# A nanobody against a Nautiliaceae cofactor biosynthesis protein

The surface covered by the binder lies mostly near the target's C-terminus, where a beta strand leads through a loop into a helix and a short tail. The target is a dinitrogenase iron-molybdenum cofactor biosynthesis domain-containing protein from Nautiliaceae, and the sequence may represent a single domain of it.

Target sequence: MKIAFPTNNKKTIAQHIGLSKGFLIVDTDTNEKIYLENPVMKEVQEKHIKLNGDCGEHGLGTGRVVPPMLKEAGVDAFVGREFGEGMLGNLEYVGIKTIVTDETDIDSFIKNFKI

Starting nanobody: QVQLQESGGGLVQAGGSLRLSCAASGGTSSIGAMAWFRQAPGKAREFAAGISRTGGNTDYEDSVKGRFTISRDNAKNTMYLQMNSLKPEDTAVYYCAAQSKRNDYIYRGTSVYRYWGKGTQVTVSS

The two are predicted to dock like this:
Amino acid sequence: MKIAFPTNNKKTIAQHIGLSKGFLIVDTDTNEKIYLENPVMKEVQEKHIKLNGDCGEHGLGTGRVVPPMLKEAGVDAFVGREFGEGMLGNLEYVGIKTIVTDETDIDSFIKNFKI
Amino acid sequence: QVQLQESGGGLVQAGGSLRLSCAASGGTSSIGAMAWFRQAPGKAREFAAGISRTGGNTDYEDSVKGRFTISRDNAKNTMYLQMNSLKPEDTAVYYCAAQSKRNDYIYRGTSVYRYWGKGTQVTVSS
Repeated sequence: MKIAFPTNNKKTIAQHIGLSKGFLIVDTDTNEKIYLENPVMKEVQEKHIKLNGDCGEHGLGTGRVVPPMLKEAGVDAFVGREFGEGMLGNLEYVGIKTIVTDETDIDSFIKNFKI
Repeated sequence: QVQLQESGGGLVQAGGSLRLSCAASGGTSSIGAMAWFRQAPGKAREFAAGISRTGGNTDYEDSVKGRFTISRDNAKNTMYLQMNSLKPEDTAVYYCAAQSKRNDYIYRGTSVYRYWGKGTQVTVSS
């Protein structure tokens, strides 16, 4: 099973999915870990795009870009602390299960998560 | 607001049996997976058994597997723990815990359970 986590440091689950630096994908069968950069945040940084209050995480288009990217990488489930409606809907549309957790530590989540 | 109430604890001789119940009330449609945790004196609260929202999946801590059976009756909003072949090491306060409806996965840590009962004492004498 491949589980994806939004993260800014590869250790903890980021609070805001749309603004995270990237995604850690853990294969629970092999213990292999793959890190994918958030292409939306990379583009924002490289192109010097200014973020204003109207275009916060909801206006970045992460909810359209990231779910297909994760599906192509073979992700089965995406774990977050909260989900915006657009992100939730697009993850479910591509067949990625969404999991809400109050856990903050990725290794603890993997250790304790069953089924 | 969901409320959980345990019952069925007590004093029992080693080798005996007890059945714990956890009755849920107040917005029970918002409940997902549920679990029993236990806390022995001077120890951390530890996972004993868990059950998915529908009851289709269960998980047990190794020391209770084969002796304890978790079940739930969603029509009665009640979870059960049948404890057989009890040992003195099973002496603990047993807590009922529940996740929100979105969290229908079994989790052995305490950090994801939103709702908790006050606990029921189980004492197993030798």

All structures and outcomes here were computed, and none was measured. Residues are numbered sequentially along each chain, not by an antibody scheme. Each trial mutated the binder's parent sequence, meaning the best design up to then, and was compared with it. The first parent had no reliable predicted placement on the target.

## 1. D104->G

The calculation disfavored D104->G, in the binder's CDR3. Glycine removes a negative charge and loosens the backbone, and either might have mattered, but neither version settled on the target well enough to tell.

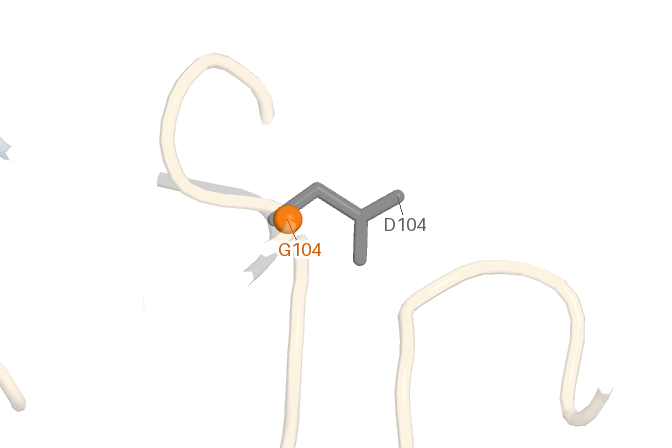
D104->G, with the old binder laid onto the new pose, the old side chain gray and the new orange; target residues, blue in these close-ups, are too distant to be drawn here. Throughout, dashed lines are the polar contacts of just the one model drawn; the description keeps to bonds found in a majority of the models.

## 2. N57->S + R102->Y

N57->S in CDR2 and R102->Y in CDR3 were disfavored as a pair. One shortened a polar side chain, and the other traded a positive charge for an aromatic ring. The binder's placement stayed uncertain, and the two effects could not be separated.

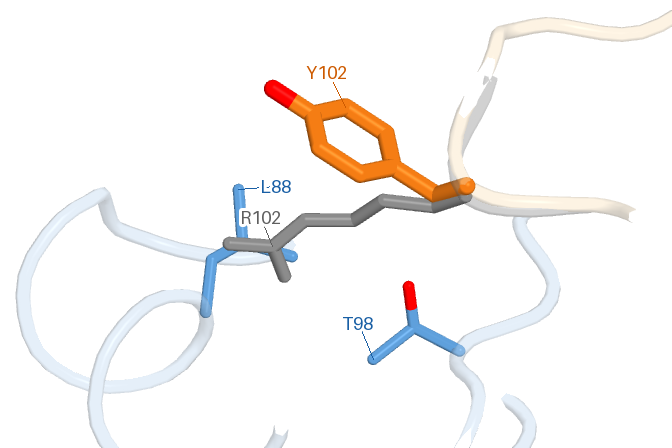
R102->Y near target L88 and T98, with the old binder laid onto the new pose.

## 3. I106->D

I106->D was disfavored by the calculation. It put a charge in place of a branched hydrocarbon in CDR3. Aspartate is costly to bury, though there were no dependable contacts to confirm that explanation.

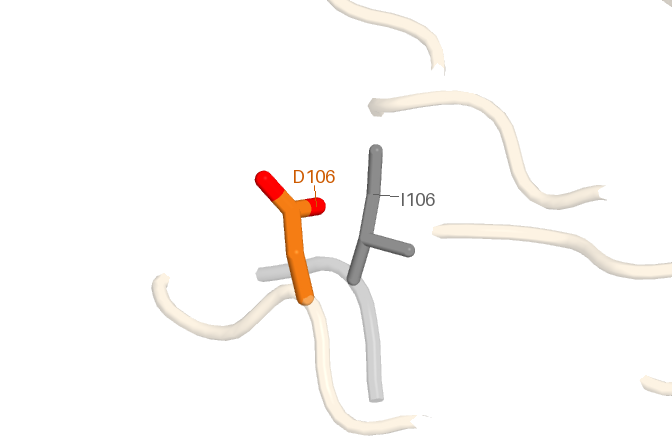
I106->D, with the old binder laid onto the new pose and no target residue near enough to draw.

## 4. S111->N

With S111->N, the calculation showed no real preference. This CDR3 position remained polar, the binder remained without a defined site, and the parent sequence was kept.

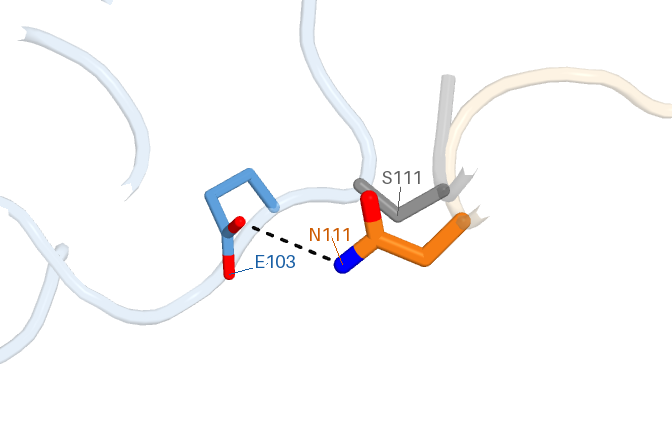
S111->N beside target E103.

## 5. I106->S + Y107->K

The combination I106->S + Y107->K was disfavored. Two neighboring CDR3 residues lost large surfaces suited to hydrophobic packing, becoming small and polar in one case and charged in the other. No trustworthy interface showed which loss mattered.

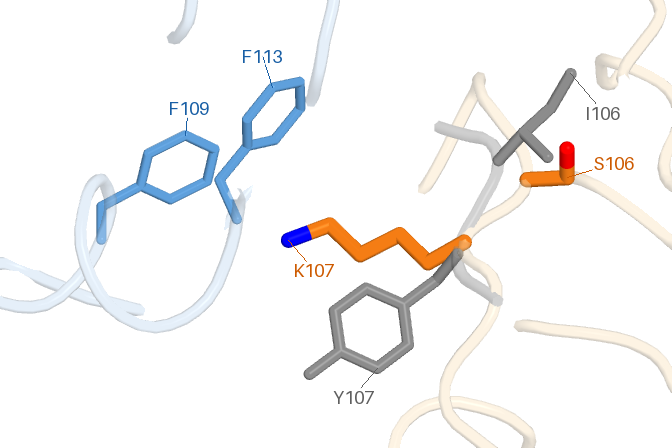
I106->S + Y107->K near target F109 and F113, with the old binder laid onto the new pose.

## 6. R108->N

The calculation disfavored R108->N, which exchanged a long, positive CDR3 side chain for a shorter neutral amide. With neither version reliably docked, the cause remained open.

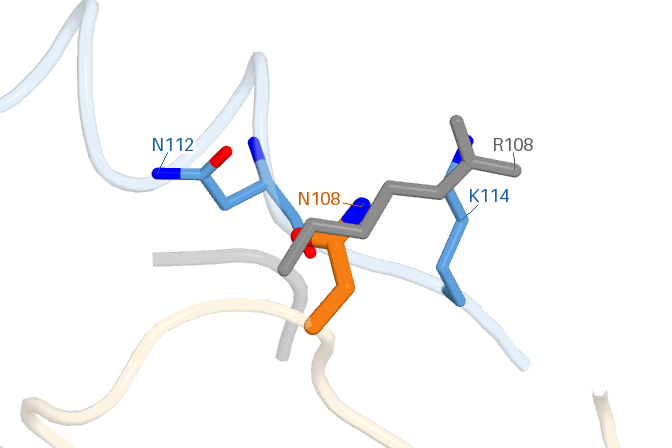
R108->N beside target N112 and K114.

## 7. S111->T

S111->T was neither favored nor disfavored. Threonine retains the hydroxyl and adds a methyl group. It grazed the target's loop residues D102 and E103, where serine had no dependable placement, but the mutation was not adopted.

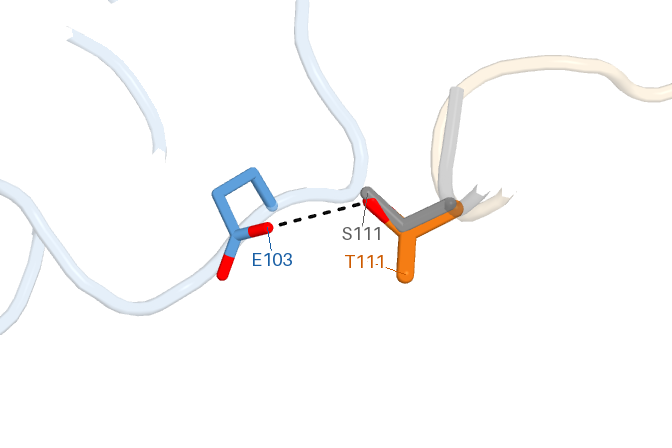
S111->T beside target E103.

## 8. R102->G

R102->G was disfavored. Removing the arginine side chain took away charge and bulk while making CDR3 more flexible. Contacts offered no explanation, and the starting nanobody remained the parent sequence.

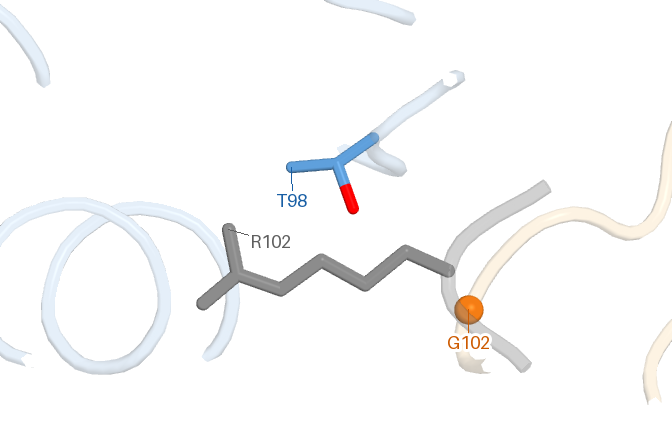
R102->G near target T98, with the old binder laid onto the new pose.

## 9. D59->W + N103->F

The calculation favored D59->W + N103->F, and the pair became part of the parent sequence. The binder now took up a defined position. Its W59, in CDR2, lay against target N112, F113 and K114, where the helix ends and the tail begins. Its F103, in CDR3, rested on V100 of the target's strand.

Both mutations replaced small polar groups with aromatic rings, which plausibly supplied enough nonpolar surface to anchor the binder. This trial could not credit either alone.

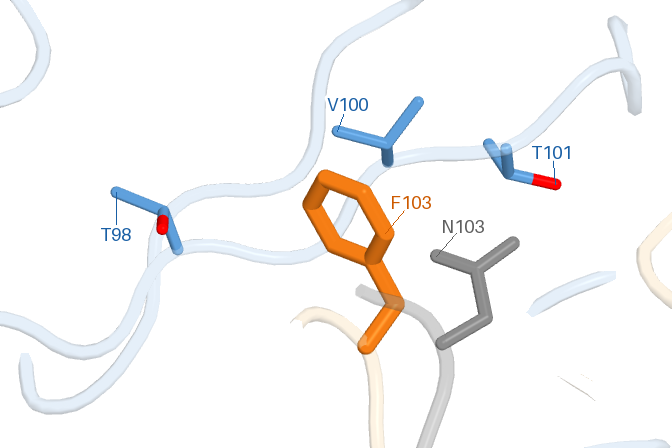
N103->F beside target T98, V100 and T101.

## 10. Y107->M

Y107->M was strongly disfavored. In the parent sequence, this CDR3 tyrosine nestled among target E103, F109, N112 and F113. With methionine, the binder lost its defined placement. A flexible thioether can suit phenylalanine neighbors, but this arrangement seemed to depend on the broad, rigid ring or its hydroxyl.

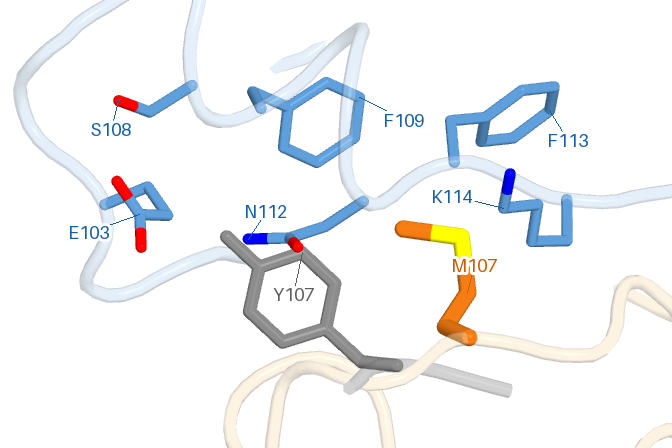
Y107->M among target E103, S108, F109, N112, F113 and K114.

## 11. R102->S + Y107->V

R102->S + Y107->V was also disfavored by a wide margin. Binder R102 had leaned on L88 in a target helix, and Y107 had occupied the patch around target F109 and F113. The shorter replacements probably could not span those distances, and the docking became unreliable. The tyrosine's loss might have sufficed, given trial 10, but serine's share was unknown.

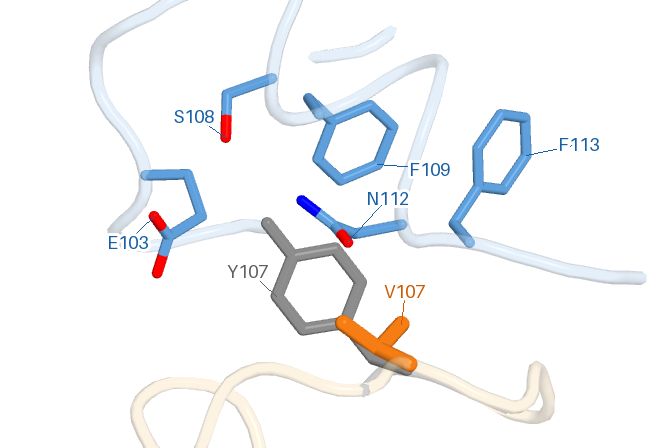
Y107->V near target E103, S108, F109, N112 and F113, with the variant laid onto the earlier design's pose.

## 12. R102->L + Y105->V

The calculation weighed heavily against R102->L + Y105->V. Binder Y105 had touched a hydrophobic cluster of target I99, F109, F113 and I115 while hydrogen bonding to the backbone of target V100. Valine has neither that reach nor a hydroxyl. Leucine could in principle have replaced arginine against target L88, so Y105->V was the likelier reason that no stable placement survived, although it was not tested alone.

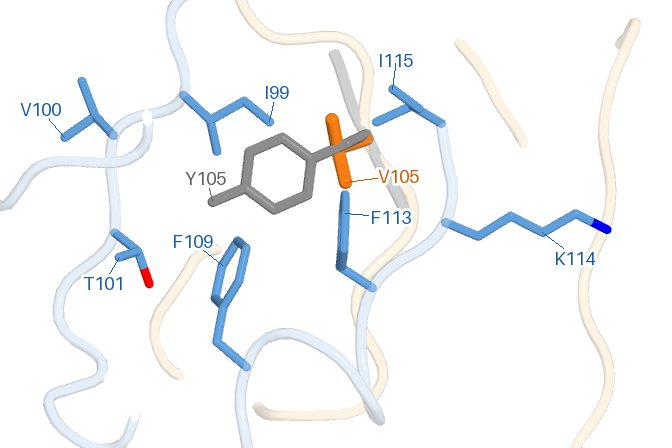
Y105->V near target I99, V100, T101, F109 and F113 to I115, with the variant laid onto the earlier design's pose.

## 13. R108->S

R108->S was favored by the calculation and carried forward. Arginine had pressed against target N112, hydrogen bonded to it and reached the backbone of target K111. Serine gave up the packing and the K111 bond. It kept the hydrogen bonding to N112, including the link between main chains, and added a bond to that residue's backbone. Elsewhere, binder S111 lost its hydrogen bond to target E103.

A compact hydroxyl may suit this helix end better than a long positive side chain near the target's lysines. Removing the charge was not necessarily enough, since asparagine had been disfavored in the undocked starting design.

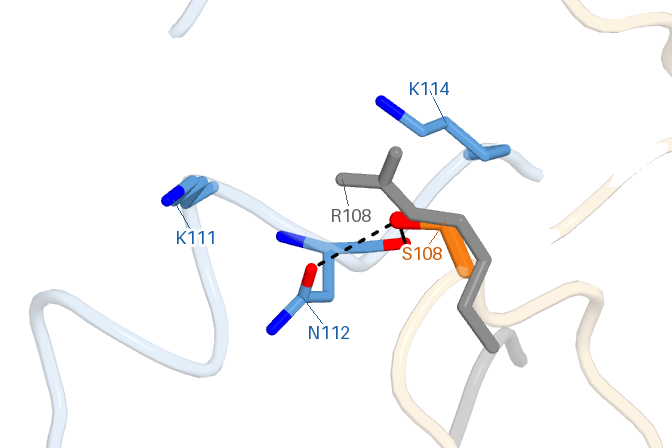
R108->S beside target K111, N112 and K114.

## 14. Y107->F + S108->E

Y107->F + S108->E was sharply disfavored. In this parent sequence, binder Y107 hydrogen bonded to target E103, which phenylalanine's side chain cannot do. Glutamate, longer and charged, may also have disturbed the close bonding of binder S108 to target N112. Either could explain why the binder no longer held a clear position.

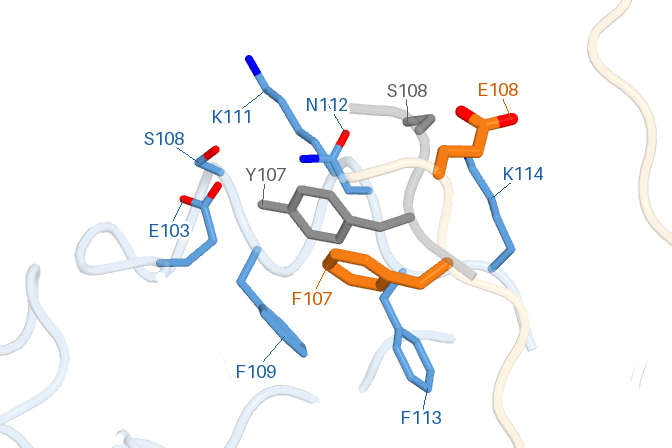
Y107->F + S108->E among target E103, S108, F109 and K111 to K114.

## 15. Y107->M

Tried on the parent sequence containing S108, Y107->M was strongly disfavored again. The tyrosine's hydrogen bond to target E103 and its packing against F109, N112 and F113 gave way to an unresolved placement. The serine next door had not made methionine acceptable.

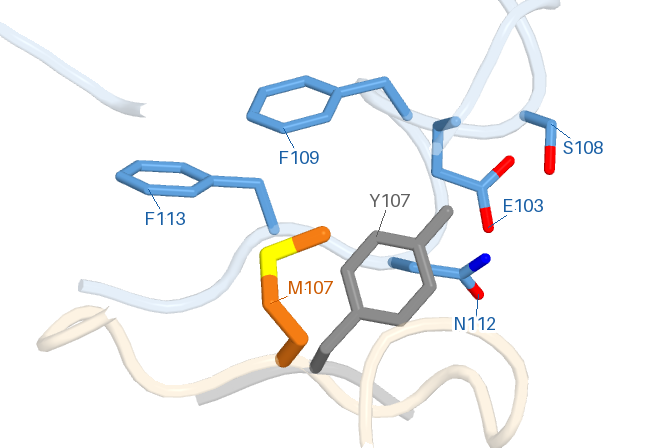
Y107->M among target E103, S108, F109, N112 and F113.

## 16. F103->N + Y107->M

The calculation favored F103->N + Y107->M, which became the new parent sequence. Binder F103 had spread over target V100, T101 and D102. The restored asparagine instead touched target I99 and hydrogen bonded to the backbone of V100. Binder M107 lacked the bond to target E103 but retained the packing against F109, N112 and F113.

The binder also shifted. Its R102 met target L88, while its Y105 gained target M1 and A77, left F109, and lost both packing and a hydrogen bond at T101.

Only position 103 distinguished this variant from trial 15, so methionine's fate depended on that residue. Asparagine probably let CDR3 settle differently along the strand, in an arrangement that methionine fitted. Whether methionine surpassed tyrosine in that setting was not tested.

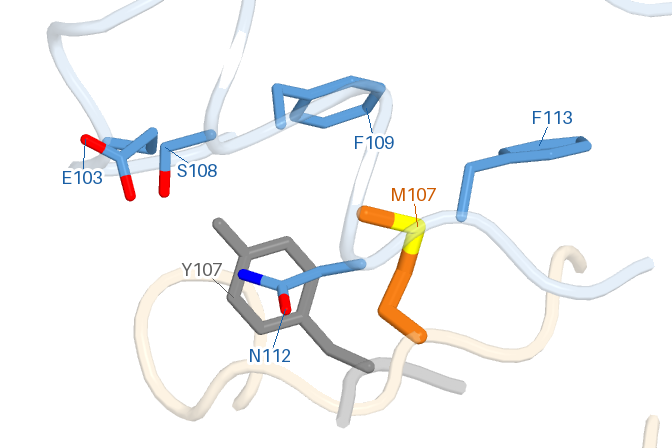
Y107->M among target E103, S108, F109, N112 and F113.

## 17. G109->S + V112->L

G109->S + V112->L, both in CDR3, was heavily disfavored. Binder G109 had only brushed target N112, whereas serine sat against it and hydrogen bonded to target E103. Binder L112 kept valine's contact with target T101 and extended to I99.

Those gains came with losses. Binder Y105 left target A77, and binder S111 lost its packing and main-chain hydrogen bond with target D102. The extra bulk may have pried this part of CDR3 away from the target's loop, though neither mutation could be singled out.

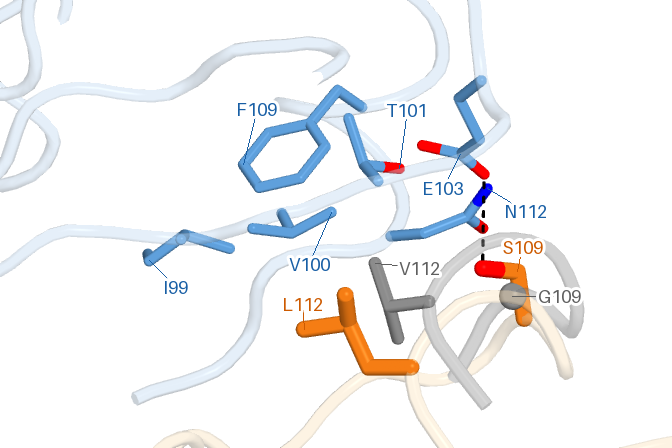
G109->S + V112->L among target I99, V100, T101, E103, F109 and N112.

## 18. D104->E

D104->E was favored by the calculation and retained. Aspartate had made no consistent contact with the target. Glutamate, longer by a methylene, lay along K97 of the target's strand and formed a salt bridge with it, suggesting that the charge had only needed more reach.

Binder R114 also gained a salt bridge to target D102 and a hydrogen bond to the backbone of target R81. Binder Y105 lost target A77 and binder S111 stopped packing against D102, as in trial 17, but here the S111 main-chain bond survived.

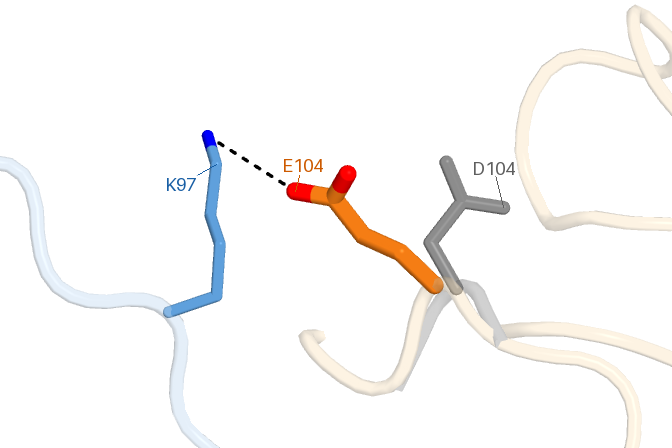
D104->E beside target K97.

## The resulting design

The best design came from trial 18 and carried D59->W + D104->E + Y107->M + R108->S, with position 103 back to asparagine. The calculation strongly favored it over the start and modelled its interface with confidence.

Final nanobody: QVQLQESGGGLVQAGGSLRLSCAASGGTSSIGAMAWFRQAPGKAREFAAGISRTGGNTWYEDSVKGRFTISRDNAKNTMYLQMNSLKPEDTAVYYCAAQSKRNEYIMSGTSVYRYWGKGTQVTVSS

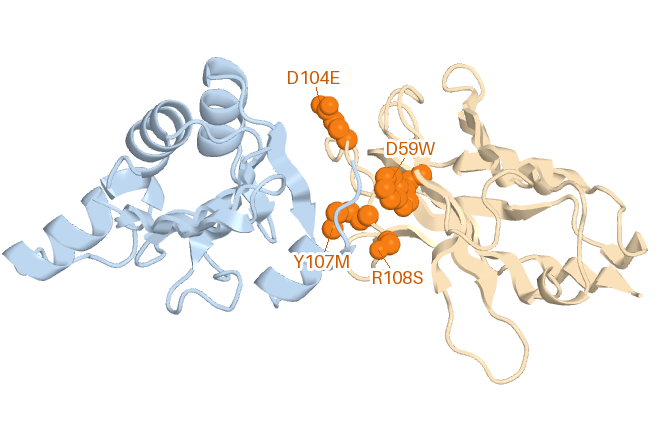
The whole final complex, with the target pale blue, the binder pale orange and side chains that differ from the start as orange spheres.

## What this target wants

The predictions favored a CDR3 that combined hydrophobic packing with main-chain hydrogen bonds. Large side chains occupied its center, with binder Y105 against target M1, K97, I99, F113 and I115, and binder M107 against target F109, N112 and F113. Binder I106 packed and paired its backbone with target K114 and I115. From CDR2, W59 covered target K114 and N57 touched I115.

Around that core, the predictions favored compact polar residues: binder N103 bonding to the backbone of target V100, S108 to target N112, and S111 through its main chain to target D102. At the edges, long charged side chains paired binder E104 with target K97 and binder R114 with target D102, while binder R102 rested on target L88.

The predictions argued against methionine at binder position 107 when 103 was phenylalanine, and against enlarging G109 and V112 together. Every variant that replaced R102, Y105 or I106 was also disfavored, though often alongside another mutation. Added contacts were not favored when they came with the loss of backbone pairing to the target's loop.